A lone arginine stands among the strands and loops that form this site on the head-to-tail stopper of Mementomorivirus, with acidic, polar and hydrophobic side chains around it. The binder was a 125-residue nanobody. All structures and binding effects here were computed, and only experiments could confirm them.

Target sequence: MSAWSGTIAVEGRPTDDGRMLMPGRITWPDLPMPLREPDHGEEIGTVQTITREGDLLRATGTWNEAPEEIGLAINILGGESQFATDGAVMVVTGGRIAGVYTSENPAWPEARMDPTEPTT

Starting nanobody: EVQLVESGGGLVQPGGSLRLSCAASGFTISSYIMAWFRQAPGKEREGVSGIETGFGITYYADSVKGRFTISSDNAKNTVYLQMNSLRPEDTAVYYCARAEIIFGDFSNPGYYDYWGKGTLVTVSS

Residues are numbered sequentially along each chain, rather than by an antibody scheme. The starting design, which could not be placed reliably on the target, was the first running best.

## Variant 1: the middle of CDR3

I101K, I102V and F103Y altered three consecutive hydrophobic residues, none with established contacts. Together they were expected to reduce affinity. The binding mode stayed uncertain, so no contact explained the loss.

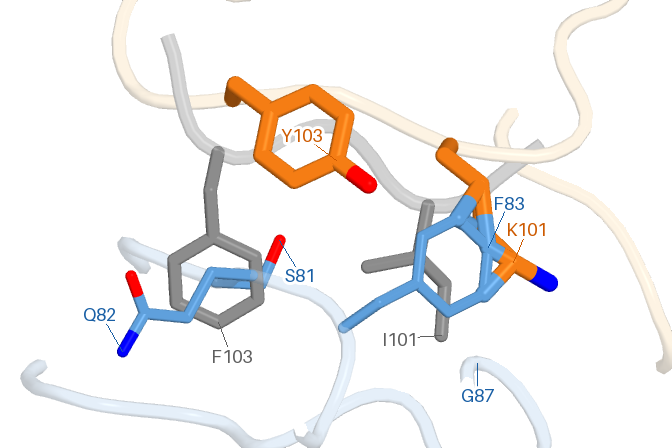
F103Y and I101K near target Ser81, Gln82 and Phe83, with the old binder laid onto the new pose (old side chains gray, new ones orange, target residues blue). Only one of the repeated predictions is pictured each time, with dashes for its possible hydrogen bonds; the description keeps to bonds found in a majority of the models.

## Variant 2: CDR2 and late CDR3

F55Y added a hydroxyl in CDR2, while G110I and Y111M changed CDR3; the original residues had no known partners. The prediction was for reduced affinity. This variant also lacked a dependable pose, and the three effects could not be separated.

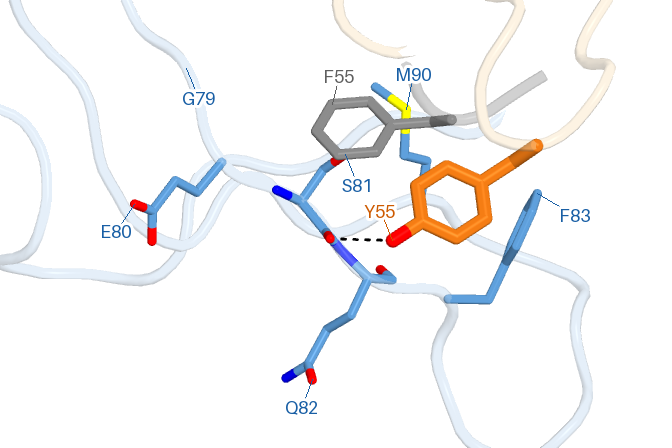
F55Y beside target Ser81, Gln82, Phe83 and Met90.

## Variant 3: position 111

Y111L replaced a CDR3 tyrosine whose contacts were still undefined. On its own, it was expected to reduce affinity. The ring or its hydroxyl may have been useful, though the model was too uncertain to show how.

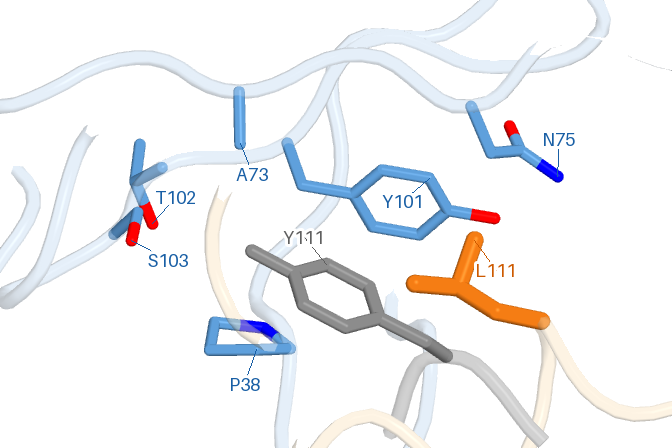
Y111L with target Pro38, Ala73, Asn75 and Tyr101.

## Variant 4: positions 101, 104 and 105

I101V, G104R and D105Q trimmed an isoleucine and made CDR3 more positive, again at positions without assigned contacts. Reduced affinity was expected. No credible docking emerged to suggest a cause.

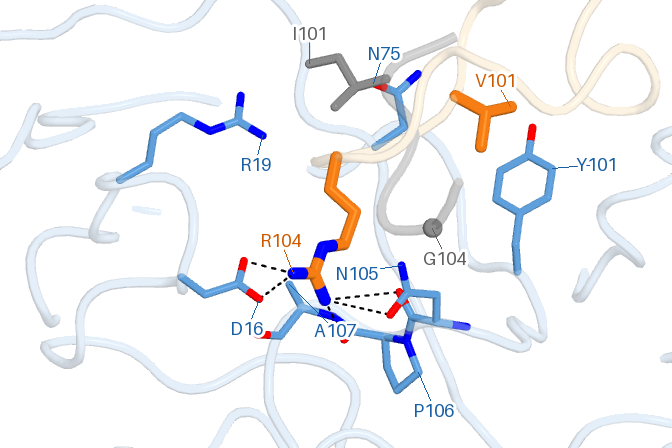
G104R and I101V near target Arg19, Asn75 and Asn105, with the old binder laid onto the new pose.

## Variant 5: positions 100, 101 and 110

E100V, I101P and G110A removed a charge and restricted the CDR3 backbone, where nothing could yet be said about contacts. The set was expected to lower affinity. Proline cannot donate a backbone hydrogen bond, which might have mattered, but the complex remained unresolved.

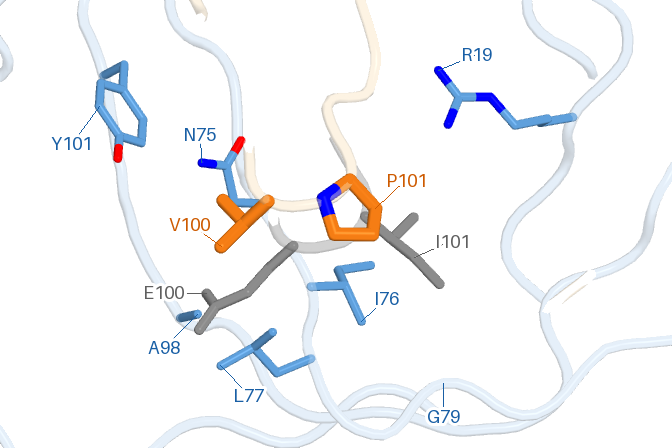
I101P and E100V near target Asn75, Ile76, Leu77 and Ala98.

## Variant 6: positions 103, 109 and 110

F103Y returned, now with P109E and G110E, replacing three CDR3 residues with no established partners. This combination was also expected to reduce affinity and yielded no trustworthy pose to interpret. The starting design remained the running best.

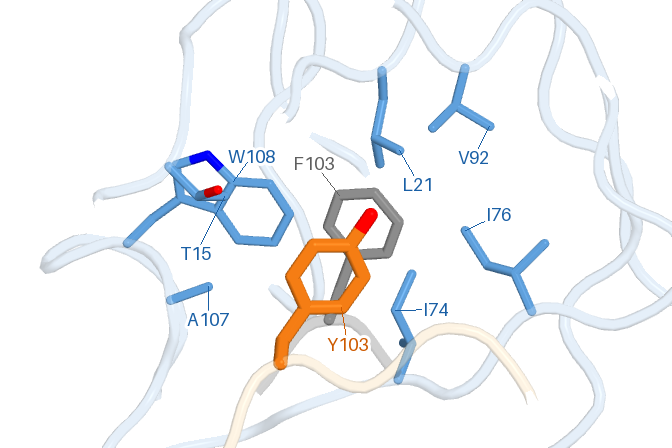
F103Y among target Thr15, Leu21, Ile76, Val92 and Trp108.

## Variant 7: position 108

N108T exchanged a CDR3 asparagine, with no defined contacts, for threonine. It was expected to enhance affinity and became the running best.

The nanobody now had a credible pose, with Thr108 resting against target Pro38. Threonine may have suited the nonpolar proline ring better than an amide did, or it may have favored a useful loop conformation.

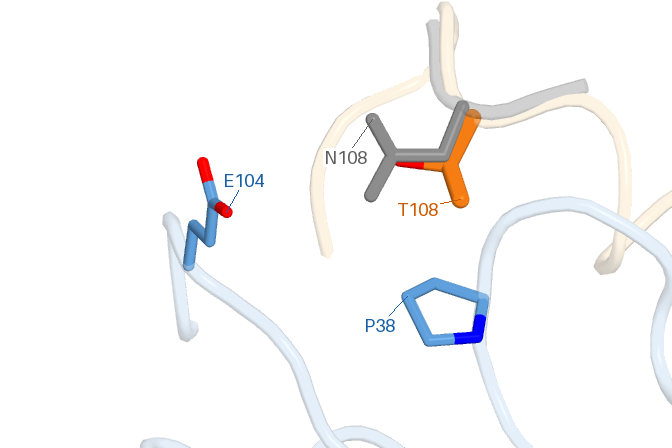
N108T beside target Pro38 and Glu104.

## Variant 8: three aromatic residues

F55W, Y59F and Y111S were made together. In CDR2, Phe55 had lain against target Ser81, Gln82, Phe83 and Met90, and Tyr59 had touched and hydrogen-bonded to target Asp17. In CDR3, Tyr111 had contacted target Tyr101 and made a backbone hydrogen bond to target Asn75.

The variant was expected to reduce affinity sharply, and the pose became unreliable. Crowding by tryptophan, the missing hydroxyl at 59 or the missing ring at 111 could each have contributed.

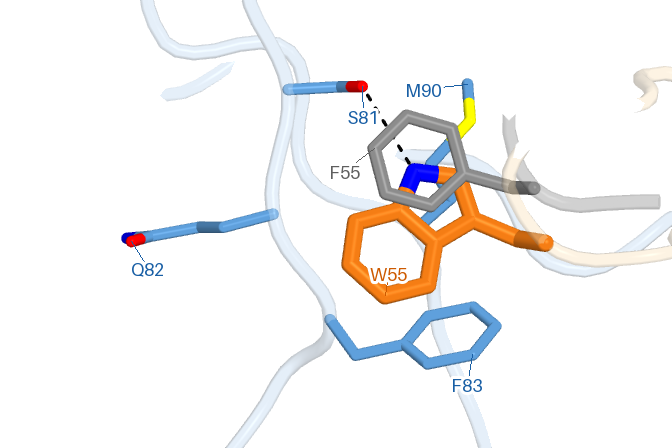
F55W with target Ser81, Gln82, Phe83 and Met90.

## Variant 9: position 109

P109E replaced a CDR3 proline that only grazed target Pro38 and Asp39. A large reduction in affinity was expected, and the binder could no longer be placed with confidence. Such light contact suggested that proline mattered mainly for loop shape. Glutamate may also have been repelled by target Asp39.

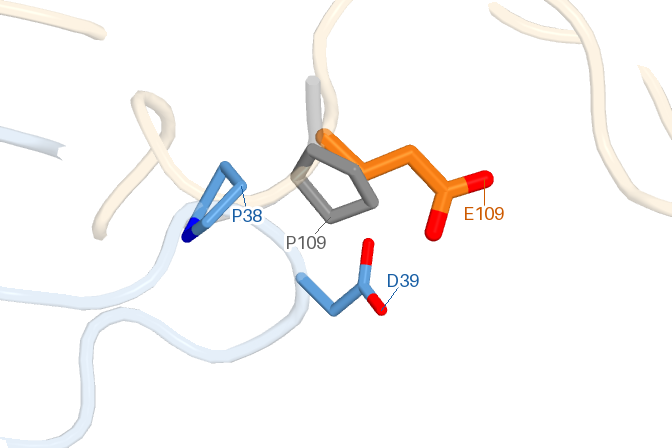
P109E next to target Pro38 and Asp39.

## Variant 10: all three CDRs

I33D in CDR1 and G54R in CDR2 changed residues with no consistent target contact, while T108S shortened the CDR3 residue lying on target Pro38. The trio was expected to enhance affinity greatly, and all three mutations entered the running best.

Asp33 formed a salt bridge with target Arg19, while binder Glu52 lost its own bridge to that arginine. Arg54 hydrogen-bonded to target Ser81, and Ser108 stayed against Pro38. Binder Tyr59 gained a hydrogen bond to Arg19, and binder Phe103 and Tyr111 reached target Met20 and Ala73, respectively. Phe103 left target Ala107, and binder Gly110 lost a backbone bond with target Asp39. The new polar pairings plausibly drove the gain, but none of the mutations was tested alone.

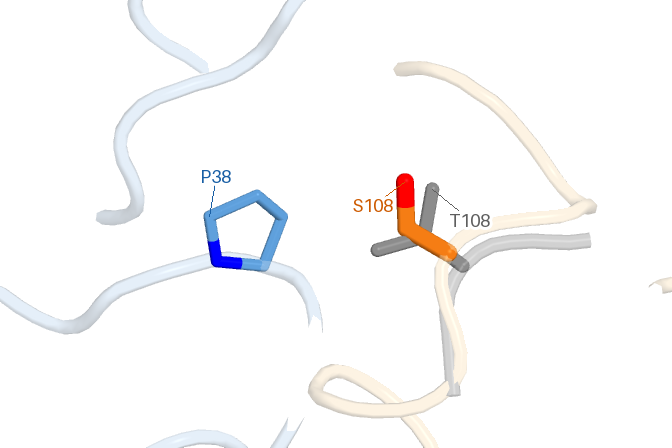
T108S against target Pro38.

## Variant 11: position 110

G110L put a side chain on a CDR3 glycine whose backbone had hydrogen-bonded to that of target Pro38. It was expected to reduce affinity substantially.

Leucine touched target Pro38, His40, Gly41 and Tyr101, and binder Ile101 reached target Gly79. However, the backbone bond disappeared, binder Ser108 left Pro38, and binder Glu100 left target Ala98. The side chain probably displaced a loop that glycine had allowed to sit close.

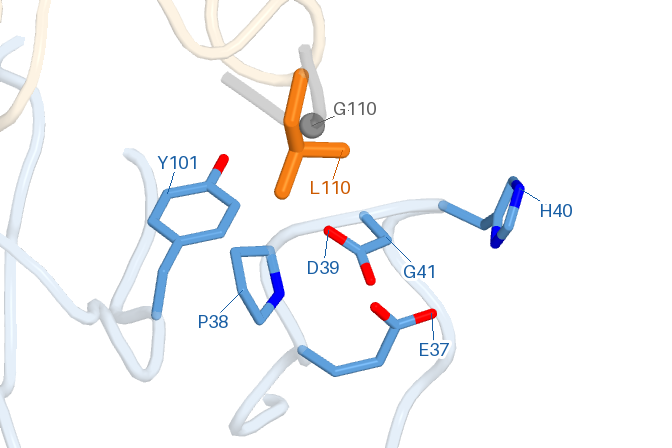
G110L among target Pro38, His40, Gly41 and Tyr101.

## Variant 12: position 109 again

P109Y replaced the proline, which by then rested on target Asp39. Affinity was expected to fall, even though tyrosine kept that contact and both touched and hydrogen-bonded to target His40. As with glutamate, the likely cost was losing proline's restraint on the loop.

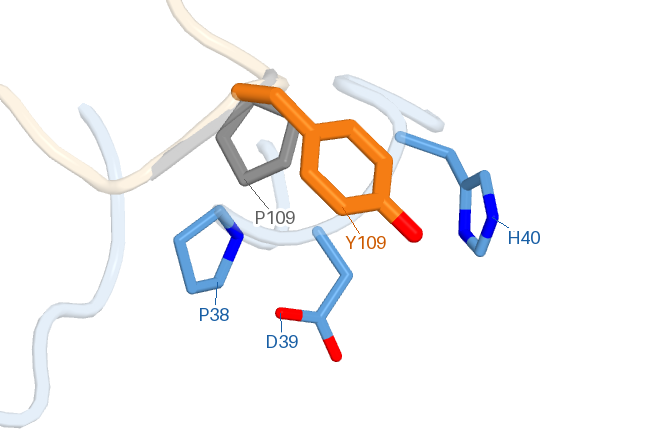
P109Y with target Pro38, Asp39 and His40.

## Variant 13: positions 54, 103 and 110

R54G, F103I and G110N came together. Arg54 had bonded to target Ser81, and Gly110 to the backbone of target Pro38. Phe103 had nestled among target Thr15, Arg19, Met20, Leu21, Ile76, Val92 and Trp108, with a backbone-to-backbone hydrogen bond to target Ile74.

The expected reduction in affinity was large, and no reliable pose survived. Isoleucine may have filled that mostly hydrophobic pocket poorly, but the other two mutations could equally have been responsible.

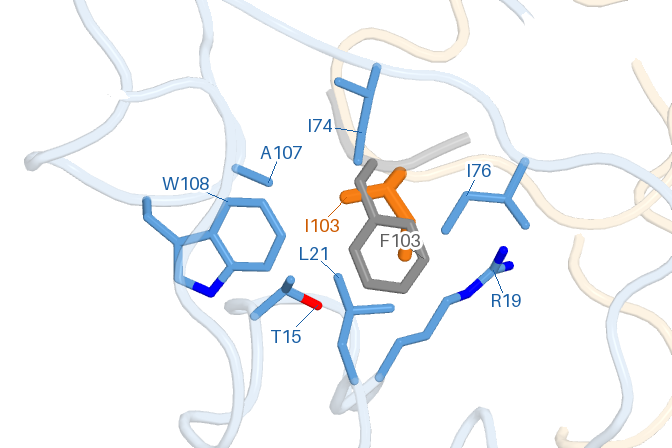
F103I among target Thr15, Arg19, Leu21, Ile76 and Trp108.

## Variant 14: positions 55, 105 and 110

F55M, D105E and G110S altered the ring on the target's Phe83 and Met90 patch, the aspartate hydrogen-bonded to target Asn105, and the glycine paired with target Pro38. They were expected to reduce affinity markedly.

Met55 touched only target Ala88. Glu105 hydrogen-bonded to target Ser103 and the backbone of Asn105, while Ser110 met target Tyr101 but lacked the Pro38 bond. Binder Glu100 lost target Asn75 and Ala98, and binder Tyr111 lost target Ala73. The added hydrogen bonding apparently could not offset these losses, although no single mutation could be blamed.

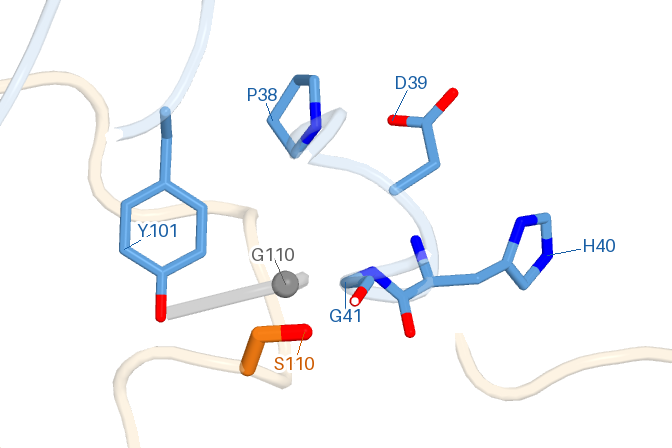
G110S near target Pro38, Asp39, His40 and Tyr101.

## Variant 15: position 101

I101M changed a CDR3 residue whose backbone had hydrogen-bonded to that of target Ile76. The mutation was expected to reduce affinity.

Methionine kept the bond and reached target Met90 and Val92, and binder Ile57 met target Asp17. Meanwhile, binder Phe55, Phe103 and Tyr111 lost target Gln82, Met20 and Ala73, respectively. Accommodating the longer, unbranched side chain may have shifted these aromatic residues.

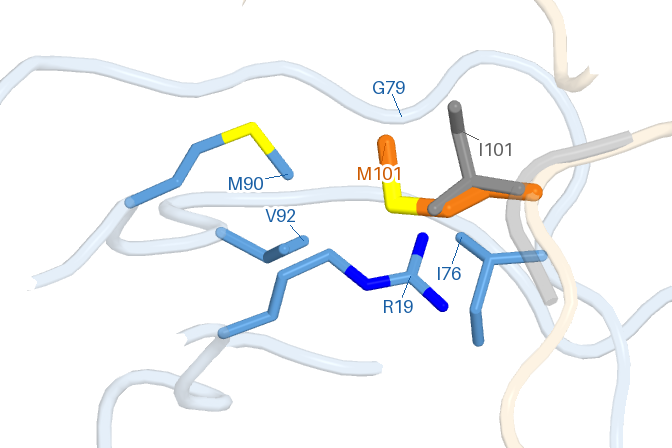
I101M with target Ile76, Met90 and Val92.

## What the target wants

Variant 10 was the best design overall, differing from the start by I33D, G54R and N108S. It was expected to enhance affinity greatly over the starting nanobody, and its interface was modelled with moderate confidence.

Final nanobody: EVQLVESGGGLVQPGGSLRLSCAASGFTISSYDMAWFRQAPGKEREGVSGIETRFGITYYADSVKGRFTISSDNAKNTVYLQMNSLRPEDTAVYYCARAEIIFGDFSSPGYYDYWGKGTLVTVSS

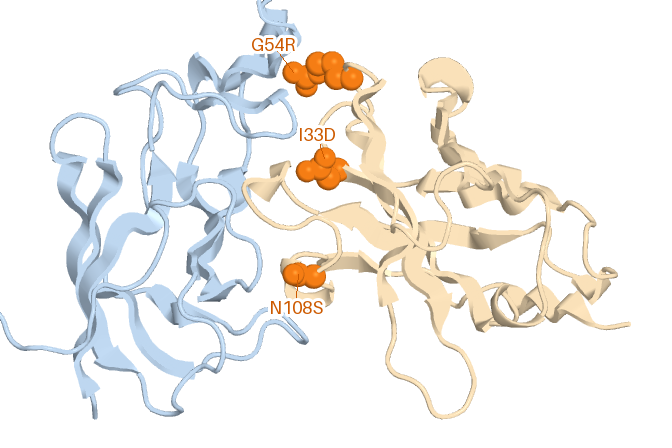
The final complex, with the target pale blue, the binder pale orange and side chains that differ from the start as orange spheres.

The predictions favored a CDR3 that lay close along the target. Binder Ile101, Phe103 and Gly110 paired their backbones with target Ile76, Ile74 and Pro38, and the Phe103 ring occupied the pocket lined by target Leu21, Val92 and Trp108. Single mutations supported a small hydroxyl-bearing residue at binder position 108, proline at 109, glycine at 110, tyrosine over leucine at 111 and isoleucine over methionine at 101.

The favored design also met target Arg19 with an acid, Asp33, and a hydroxyl, from Tyr59. It offered Arg54 as a hydrogen-bond donor to target Ser81 and laid the Phe55 ring on target Phe83 and Met90. These preferences, like that for Phe103, were less certain because the positions were only changed in groups.

The predictions argued against a side chain at binder position 110, against replacing Pro109, especially with an acid beside target Asp39, and against adding local contacts at the expense of backbone bonds and neighboring packing.